Side-chain swaps in a minibinder against a Sphingomonadales multicopper oxidase domain-containing protein

The target is a multicopper oxidase domain-containing protein from Sphingomonadales.

Target sequence: MRLSLFLLTPLLLAAAPPDWGTAHELEVRLSSFAFTPERIELKSGDAYRLHLVNTAGGGHNFDAPEFFAKAQVAATDRPRIAKGTIELKGGETADIRFVAPAPGTYKLHCSHLLHASFGMTGEIVVH

Starting binder sequence: QRRRRLYYAYGKYSPEQLELEERRQRARIRAFFRFMRRLRRLLRRAGISEGLIRLITSRIYKEAL

In silico complex, binder last:
């Protein structure tokens, strides 16, 4: 009877990895109750290196789970993101390389106690 | 369009945007300190000792600032 061989696993044609050497540089500062800039504007499909700087003495985080779930984050940078959040101690920096996701507005906040309630929020707008 | 290229190099604000964002931040900080004054008053009315009030509130300040 029949056989089927096959299993053609479709070889997923791997797209070439993003060229991180030409990624756009982007800096966001975290400070008491603020992201600077509050509105981060990106182009869908472009590559970025996001440089986060916490200039405060206390800890803050960059919490954007919907954005990080949909962006193509560099594999070696993914471990810096825990459940859609990048935690930064006072004075700490972090770098995340990604390709911007589909157009849309993605929420950003600091999830430390009371920070978002007092307005430590922002948005990532992808065009 | 050609102007979009400038937006992808974004990390530059106008001085006016920066000033506006800084004024909003200062207002948030003032609102936080008003909240902390009300919290301390409530804790005192509840009979919480000054030592324990300082312990509770210093942790909130450290987490927020």
């Amino acid at each position: 009877m029949r056989l089927s061989l096959f299993l053609l696993t479709p070889l997923l044609l791997a797209a070439a990895p993003p060229d991180w050497g030409t990624a756009h540089e982007l800096e966001v500062r975290l400070s008491s109750f603020a992201f600077t800039p509050e509105r981060i504007e990106l182009k869908s499909g472009d590559a970025y290196r996001l440089h986060l700087v916490n200039t405060a003495g206390g800890g803050h985080n960059f919490d954007a789970p919907e954005f990080f779930a949909k962006a193509q984050v560099a594999a070696t940078d993914r471990p810096r993101i825990a459940k859609g959040t990048i935690e930064l101690k006072g004075g700490e920096t972090a770098d995340i390389r990604f390709v911007a996701p589909a157009p849309g507005t993605y929420k950003l906040h600091c999830s430390h106690l009371l920070h978002a309630s007092f307005g430590m929020t922002g948005e990532i707008v992808v065009h | 369009q050609r102007r979009r290229r400038l937006y992808y190099a974004y990390g530059k604000y106008s001085p006016e945007q920066l000033e506006l964002e800084e004024r909003r931040q200062r207002a948030r900080i003032r609102a936080f300190f008003r909240f902390m004054r009300r919290l301390r008053r409530l804790l005192r009315r509840a009979g919480i000792s000054e030592g324990l009030i300082r312990l509770i509130t210093s942790r909130i300040y450290k987490e927020a600032l």

All structures and outcomes described here are computed predictions, and none rests on a binding measurement.

The first variant is Tyr8Pro/Arg59Glu. The binder's Tyr8, in a loop, rests against target His24, while Arg59, in its second helix, has no lasting target contact. The prediction is essentially unchanged, so the starting design remains the current lead. Pro8 only grazes target Leu26 and Glu41, suggesting that the tyrosine's packing is dispensable.

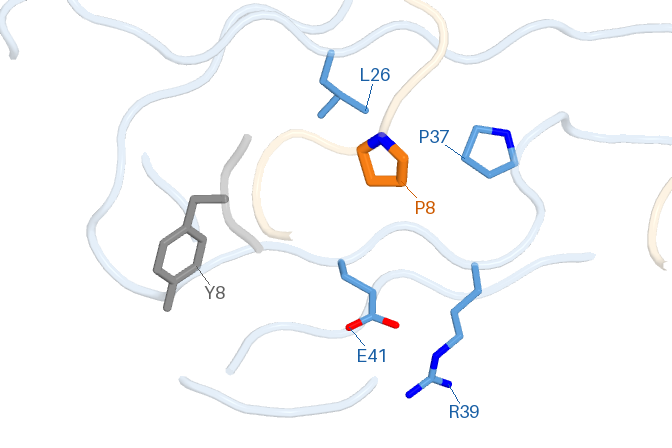
Tyr8Pro near target Leu26, Pro37 and Glu41, with the old binder overlaid on the new pose, the old side chain gray, the new one orange and target residues blue. Only one of the repeated predictions is pictured each time, with dashes for its possible hydrogen bonds; some don't hold up in repeat predictions, and the text doesn't count them.

Pro15Leu/Leu65Phe alters a first-helix proline that makes no stable contact and the C-terminal leucine, whose backbone hydrogen-bonds to target Ser32. This variant outperforms in silico and becomes the current lead. Phe65 lies against target Ser32 and Phe33 and forms backbone hydrogen bonds with Gly57 and Gly58. Leu15 stays off the interface but may suit the helix better than proline, so either swap could be responsible.

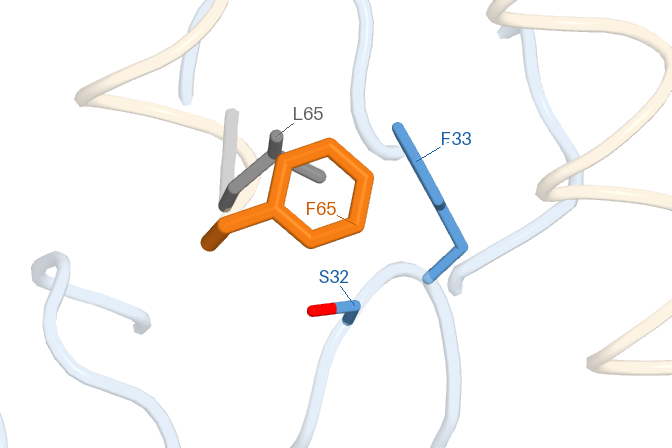
Leu65Phe beside target Ser32 and Phe33.

In Leu18Phe/Arg24Val/Glu63Leu, the original Leu18 brushes target Arg29 and Thr36, Arg24 forms a salt bridge with target Glu38, and Glu63 hydrogen-bonds to target His112 and, through its backbone, His115. The combination comes out behind in the prediction. Phe18 gains packing on target Thr36, but the aliphatic replacements cannot keep the salt bridge or the His112 bond, a plausible cost.

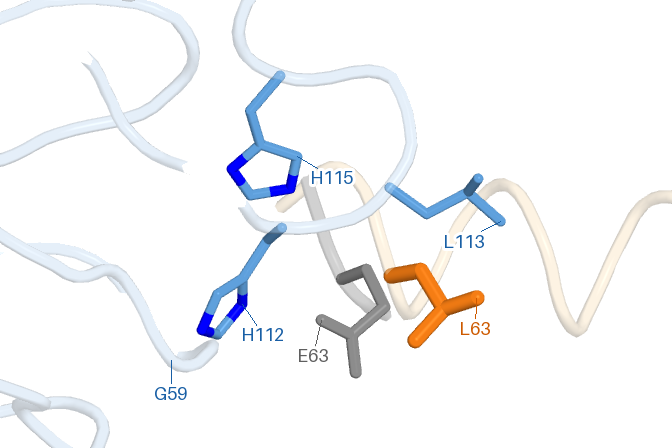
Glu63Leu with target His112, Leu113 and His115.

Ile48Val/Arg54Asp/Phe65Leu changes two binder residues with no persistent contact, along with the phenylalanine lying on target Ser32 and Phe33. It finishes level with the current lead in silico and is not kept. Leu65 returns to its backbone bond with target Ser32, so the aromatic packing appears optional.

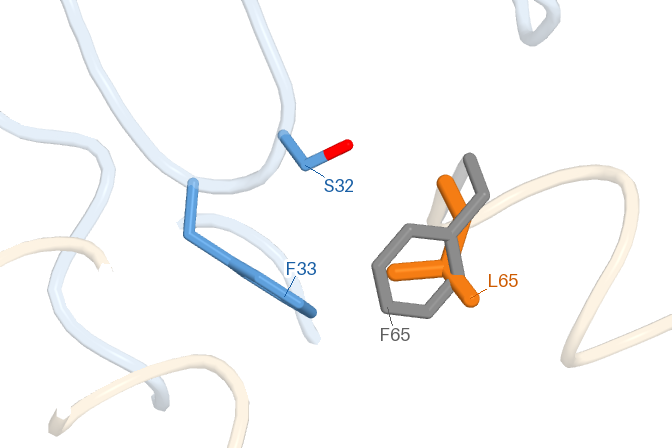
Phe65Leu next to target Ser32 and Phe33.

Leu6Lys/Phe32Met replaces a loop leucine that skims target Glu27 and a first-helix phenylalanine nestled against target Phe33 and Phe118. The pair is predicted to diminish binding. Lys6 gains a salt bridge with target Glu27 and Met32 keeps the same partners, so the contacts alone do not explain the loss. A flexible methionine may fit these aromatic rings less well than phenylalanine does.

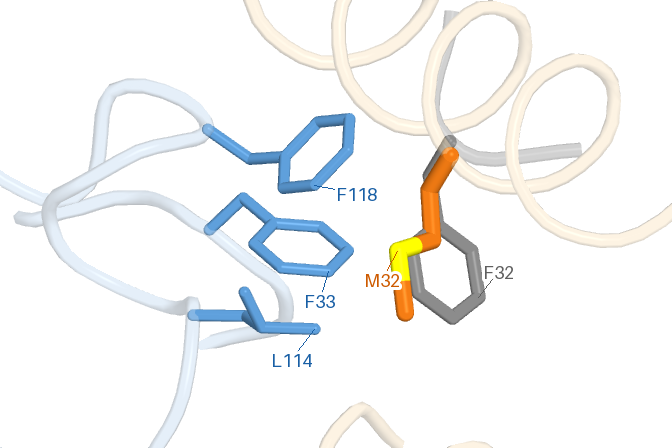
Phe32Met among target Phe33, Leu114 and Phe118.

Glu16Ala/Phe65Leu removes a glutamate lying off the interface and, again, the ring against target Ser32 and Phe33. Predicted binding holds steady, and the current lead stays. Leu65 makes backbone bonds to target Ser32 and Gly58, further evidence that this position does not need a ring.

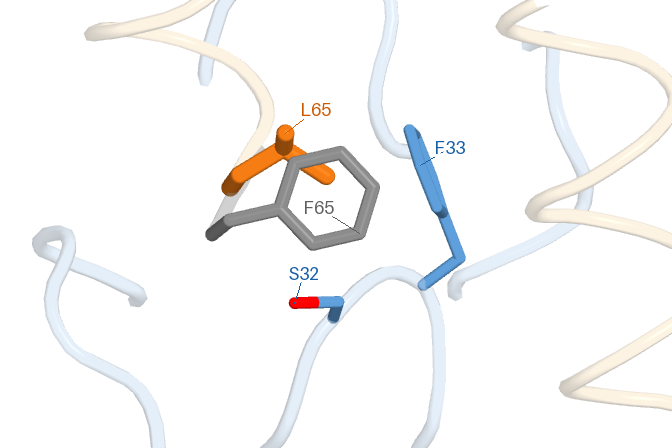
Phe65Leu shown with target Ser32 and Phe33.

Next is Tyr13Asn/Glu21Asn/Glu63Pro. Tyr13 leans on target Pro37; Glu21 packs against target Pro37 and Glu38 and bonds to the latter's backbone despite their like charges; Glu63 bonds to target His112 and His115. The variant falls far behind in the prediction. The binder shifts, Asn13 and Pro63 lose hold of the target, and Asn21 scarcely reaches target Glu38. Weakening several attachment points together probably accounts for this, and proline may also distort the second helix.

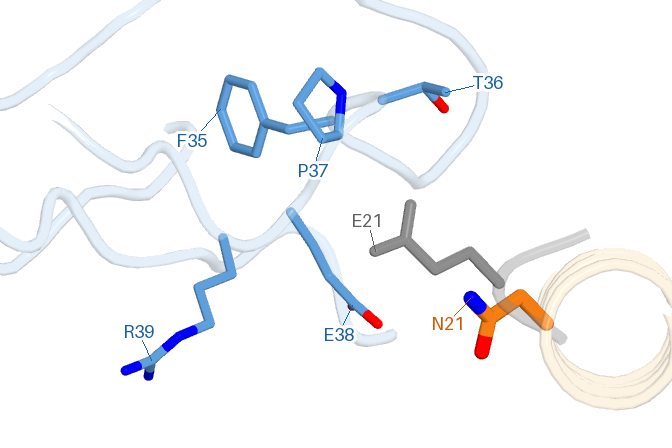
Glu21Asn near target Pro37, Glu38 and Arg39.

Arg5Leu/Tyr8Thr/Glu21Asp involves a loop arginine without a regular partner, a tyrosine now just grazing target Glu25, and the glutamate against target Pro37 and Glu38. The computed outcome is about the same, and the swaps are dropped. Asp21 still packs against target Glu38 but loses the backbone bond, which therefore seems inessential.

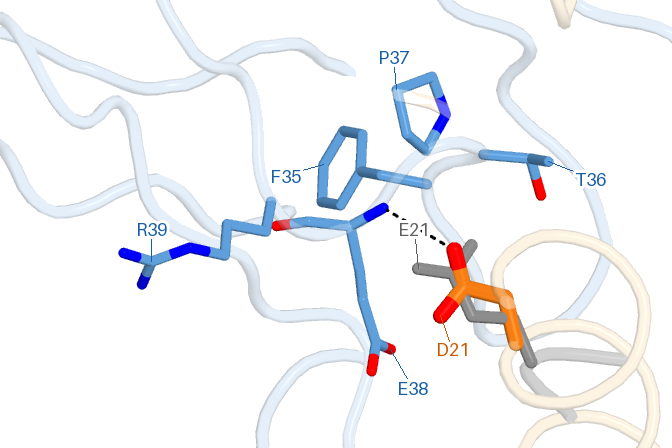
Glu21Asp near target Pro37, Glu38 and Arg39.

Glu21Arg/Ile60Phe/Ala64Ile changes that same glutamate, an isoleucine in light contact with target Leu114, and an alanine that sits on target Phe33 and bonds through its backbone to Ser32. It underperforms in silico. Yet Arg21 forms a salt bridge with target Glu38, Phe60 packs against target Leu113 and Leu114, and Ile64 adds packing on target Ser32 and His115. These gains leave the result unexplained, although the added bulk may seat the binder less well.

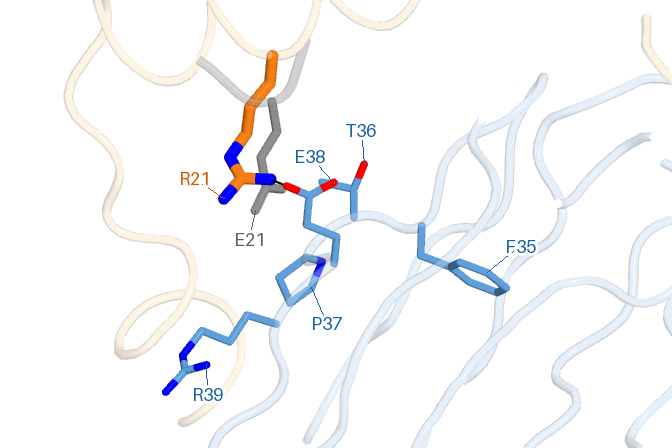
Glu21Arg alongside target Pro37, Glu38 and Arg39.

Glu21Arg/Phe32Tyr/Phe65Tyr combines the charge reversal beside target Glu38 with hydroxyls on two binder rings that touch target Phe33. The set is predicted to diminish binding sharply. No reliable pose emerges, so its contacts cannot be read. Burying a hydroxyl between target Phe33 and Phe118 could be costly, but no swap is isolated.

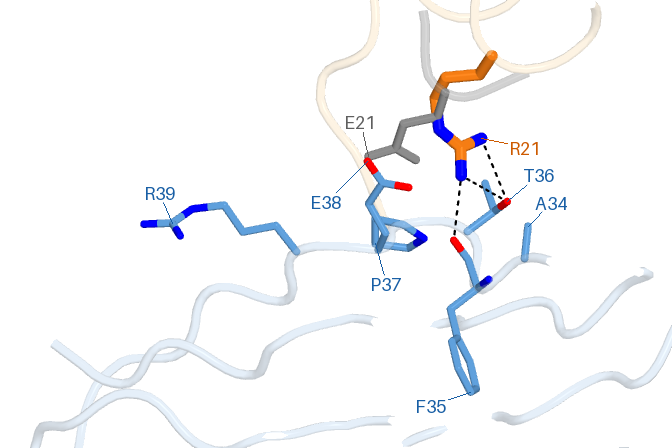
Glu21Arg with target Thr36, Pro37 and Glu38.

In Tyr8Pro/Ala31Phe/Ile60Leu, the outgoing Tyr8 and Ile60 lightly touch target Glu25 and Leu114 respectively, while Ala31, in the first helix, meets target Phe118. The variant comes out ahead in the prediction, and all three swaps enter the current lead. Pro8 has no firm contact, Leu60 brushes target Leu113 and Leu114, and Phe31 lies against target Phe118. Greater hydrophobic coverage of that ring is a likely, though untested, explanation.

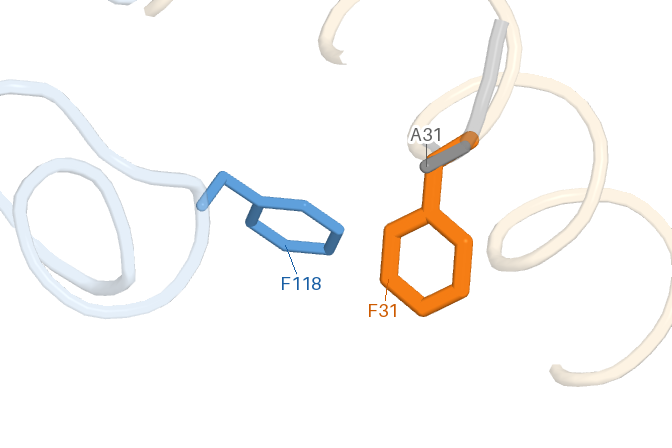
Ala31Phe against target Phe118.

Tyr10His/Lys12Leu/Glu21Asp replaces a loop tyrosine resting on target Lys43, a lysine clear of the target, and the glutamate at target Glu38. It performs on a par in silico and is set aside. His10 loses the packing, whereas Asp21 preserves the glutamate's contacts, again suggesting that either acid serves here.

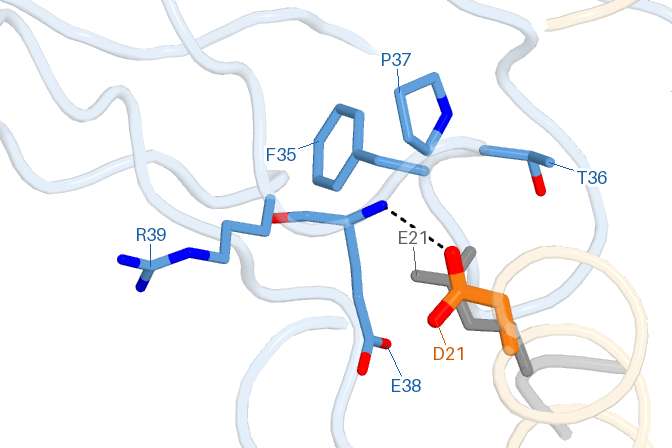
Glu21Asp beside target Pro37, Glu38 and Arg39.

Leu6Phe/Arg24Lys/Glu63Asp alters a leucine now out of contact, the arginine paired with target Glu38, and the glutamate bonded to target His112. These swaps are predicted to boost binding and are carried into the current lead. Phe6 skims target Glu27 and Lys24 keeps the salt bridge. Asp63 packs against target His112 and hydrogen-bonds to both His112 and His115. The shorter acid may fit the histidine pair better, though it is not tested alone.

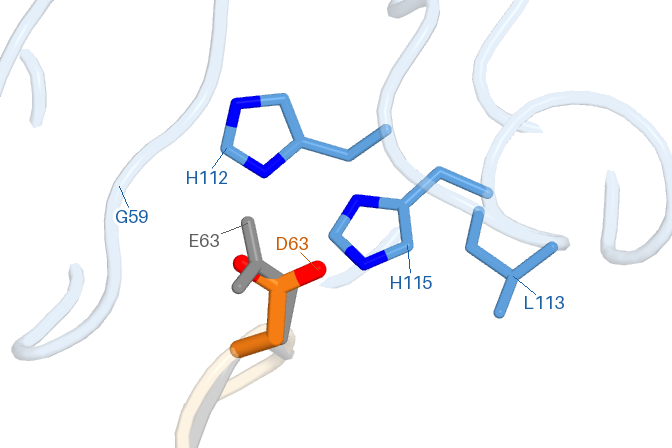
Glu63Asp with target His112, Leu113 and His115.

Arg28Gln/Ala64Glu changes a first-helix arginine that forms a salt bridge with target Glu38, bonds to the Phe33 backbone and packs against Phe33, Phe118 and Gly119. It also changes the alanine that touches target Phe33 and makes backbone bonds to Ser32 and His60. The variant underperforms by a wide margin in silico. Gln28 retains only the packing on target Phe33. Glu64 gains a bond to target His115, but Asp63 loses its bond to target His112. Losing the arginine's network is the likeliest cause.

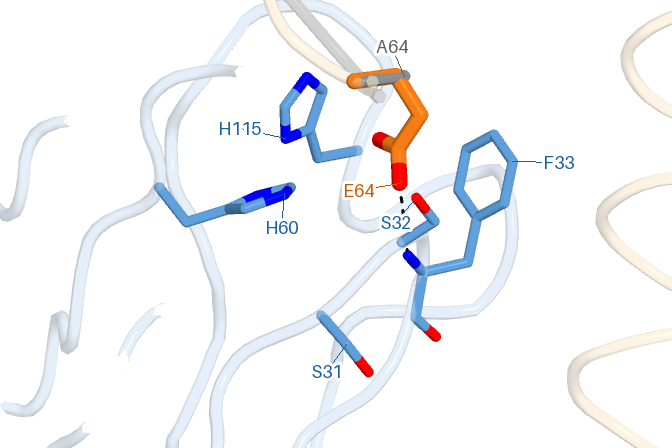
Ala64Glu among target Ser32, Phe33, His60 and His115.

Ala9Gly/Arg37Pro/Arg54Asp replaces a loop alanine that grazes target His24 and two helical arginines with no sustained contact. It comes out far behind in the prediction, with no dependable pose. Since Arg54Asp was tolerated in an earlier combination, a proline breaking the first helix is the stronger suspect.

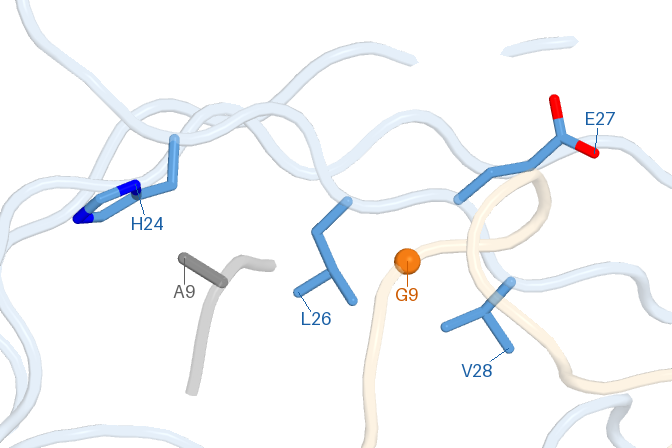
Ala9Gly near target His24, Leu26 and Glu27, with the variant overlaid on the earlier design's pose.

Gln25Leu/Arg28Lys swaps the same arginine 28 and a nearby glutamine that hydrogen-bonds to target Ser31 and the Ser32 backbone while resting on Ala34. Predicted binding is greatly diminished. Leu25 has no polar side chain and only brushes those residues. Lys28 bonds to the backbone of target Phe33 and Gly119 but misses Glu38 and Phe118, suggesting that positive charge alone cannot replace arginine's reach and flat guanidinium group.

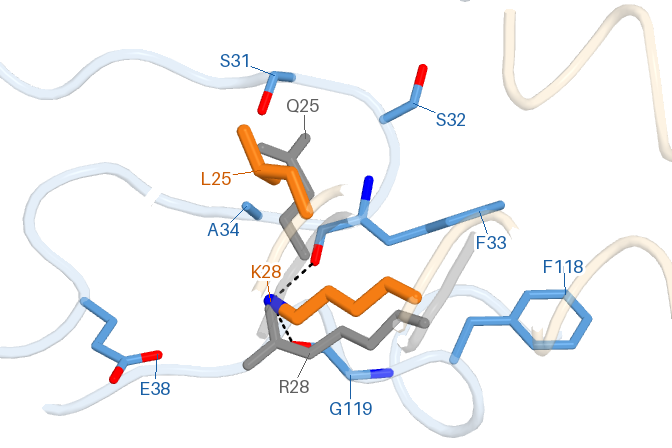
Gln25Leu and Arg28Lys with target Ser31, Ser32, Phe33, Glu38 and Phe118.

Arg28Tyr/Phe35Glu/Leu60Ile changes Arg28, with its links to target Phe33, Glu38 and Phe118, together with Phe35, which covers target Leu114 and Phe118, and Leu60, which skims target Leu113 and Leu114. The variant underperforms heavily in silico. No trustworthy pose is found. Removing the arginine and placing a charge against a hydrophobic patch could each contribute.

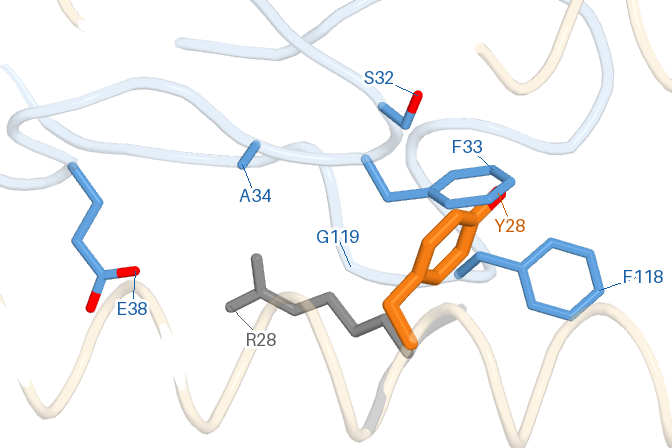
Arg28Tyr near target Phe33, Glu38 and Phe118, with the variant overlaid on the earlier design's pose.

The best design overall carries Leu6Phe/Tyr8Pro/Pro15Leu/Arg24Lys/Ala31Phe/Ile60Leu/Glu63Asp/Leu65Phe. It comes out far ahead of the starting design in the prediction, with a confidently modelled interface.

Final binder sequence: QRRRRFYPAYGKYSLEQLELEERKQRARIRFFFRFMRRLRRLLRRAGISEGLIRLITSRLYKDAF

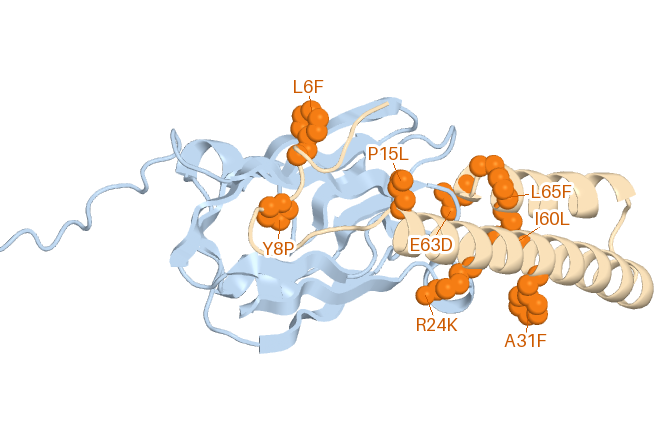
The final complex, with the target pale blue, the binder pale orange and the side chains that differ from the start as orange spheres.

Against this target, the predictions favor a helix that covers target Phe33, Leu114 and Phe118 with phenylalanines at binder positions 31, 32 and 35. Beside them, they favor arginine at 28, reaching both that patch and target Glu38, glutamine at 25 for target Ser31 and Ser32, and a basic residue at 24 for Glu38. Near the binder's C-terminus, they favor aspartate at 63 for target His112 and His115 and a small alanine at 64. Position 65 accepts leucine or phenylalanine, and position 21 either acid.

Because the swaps came in groups, these preferences are inferences. The predictions argue against replacing Arg28, putting polar groups on the aromatic patch, adding prolines within helices, and assuming that an extra salt bridge or more bulk will help.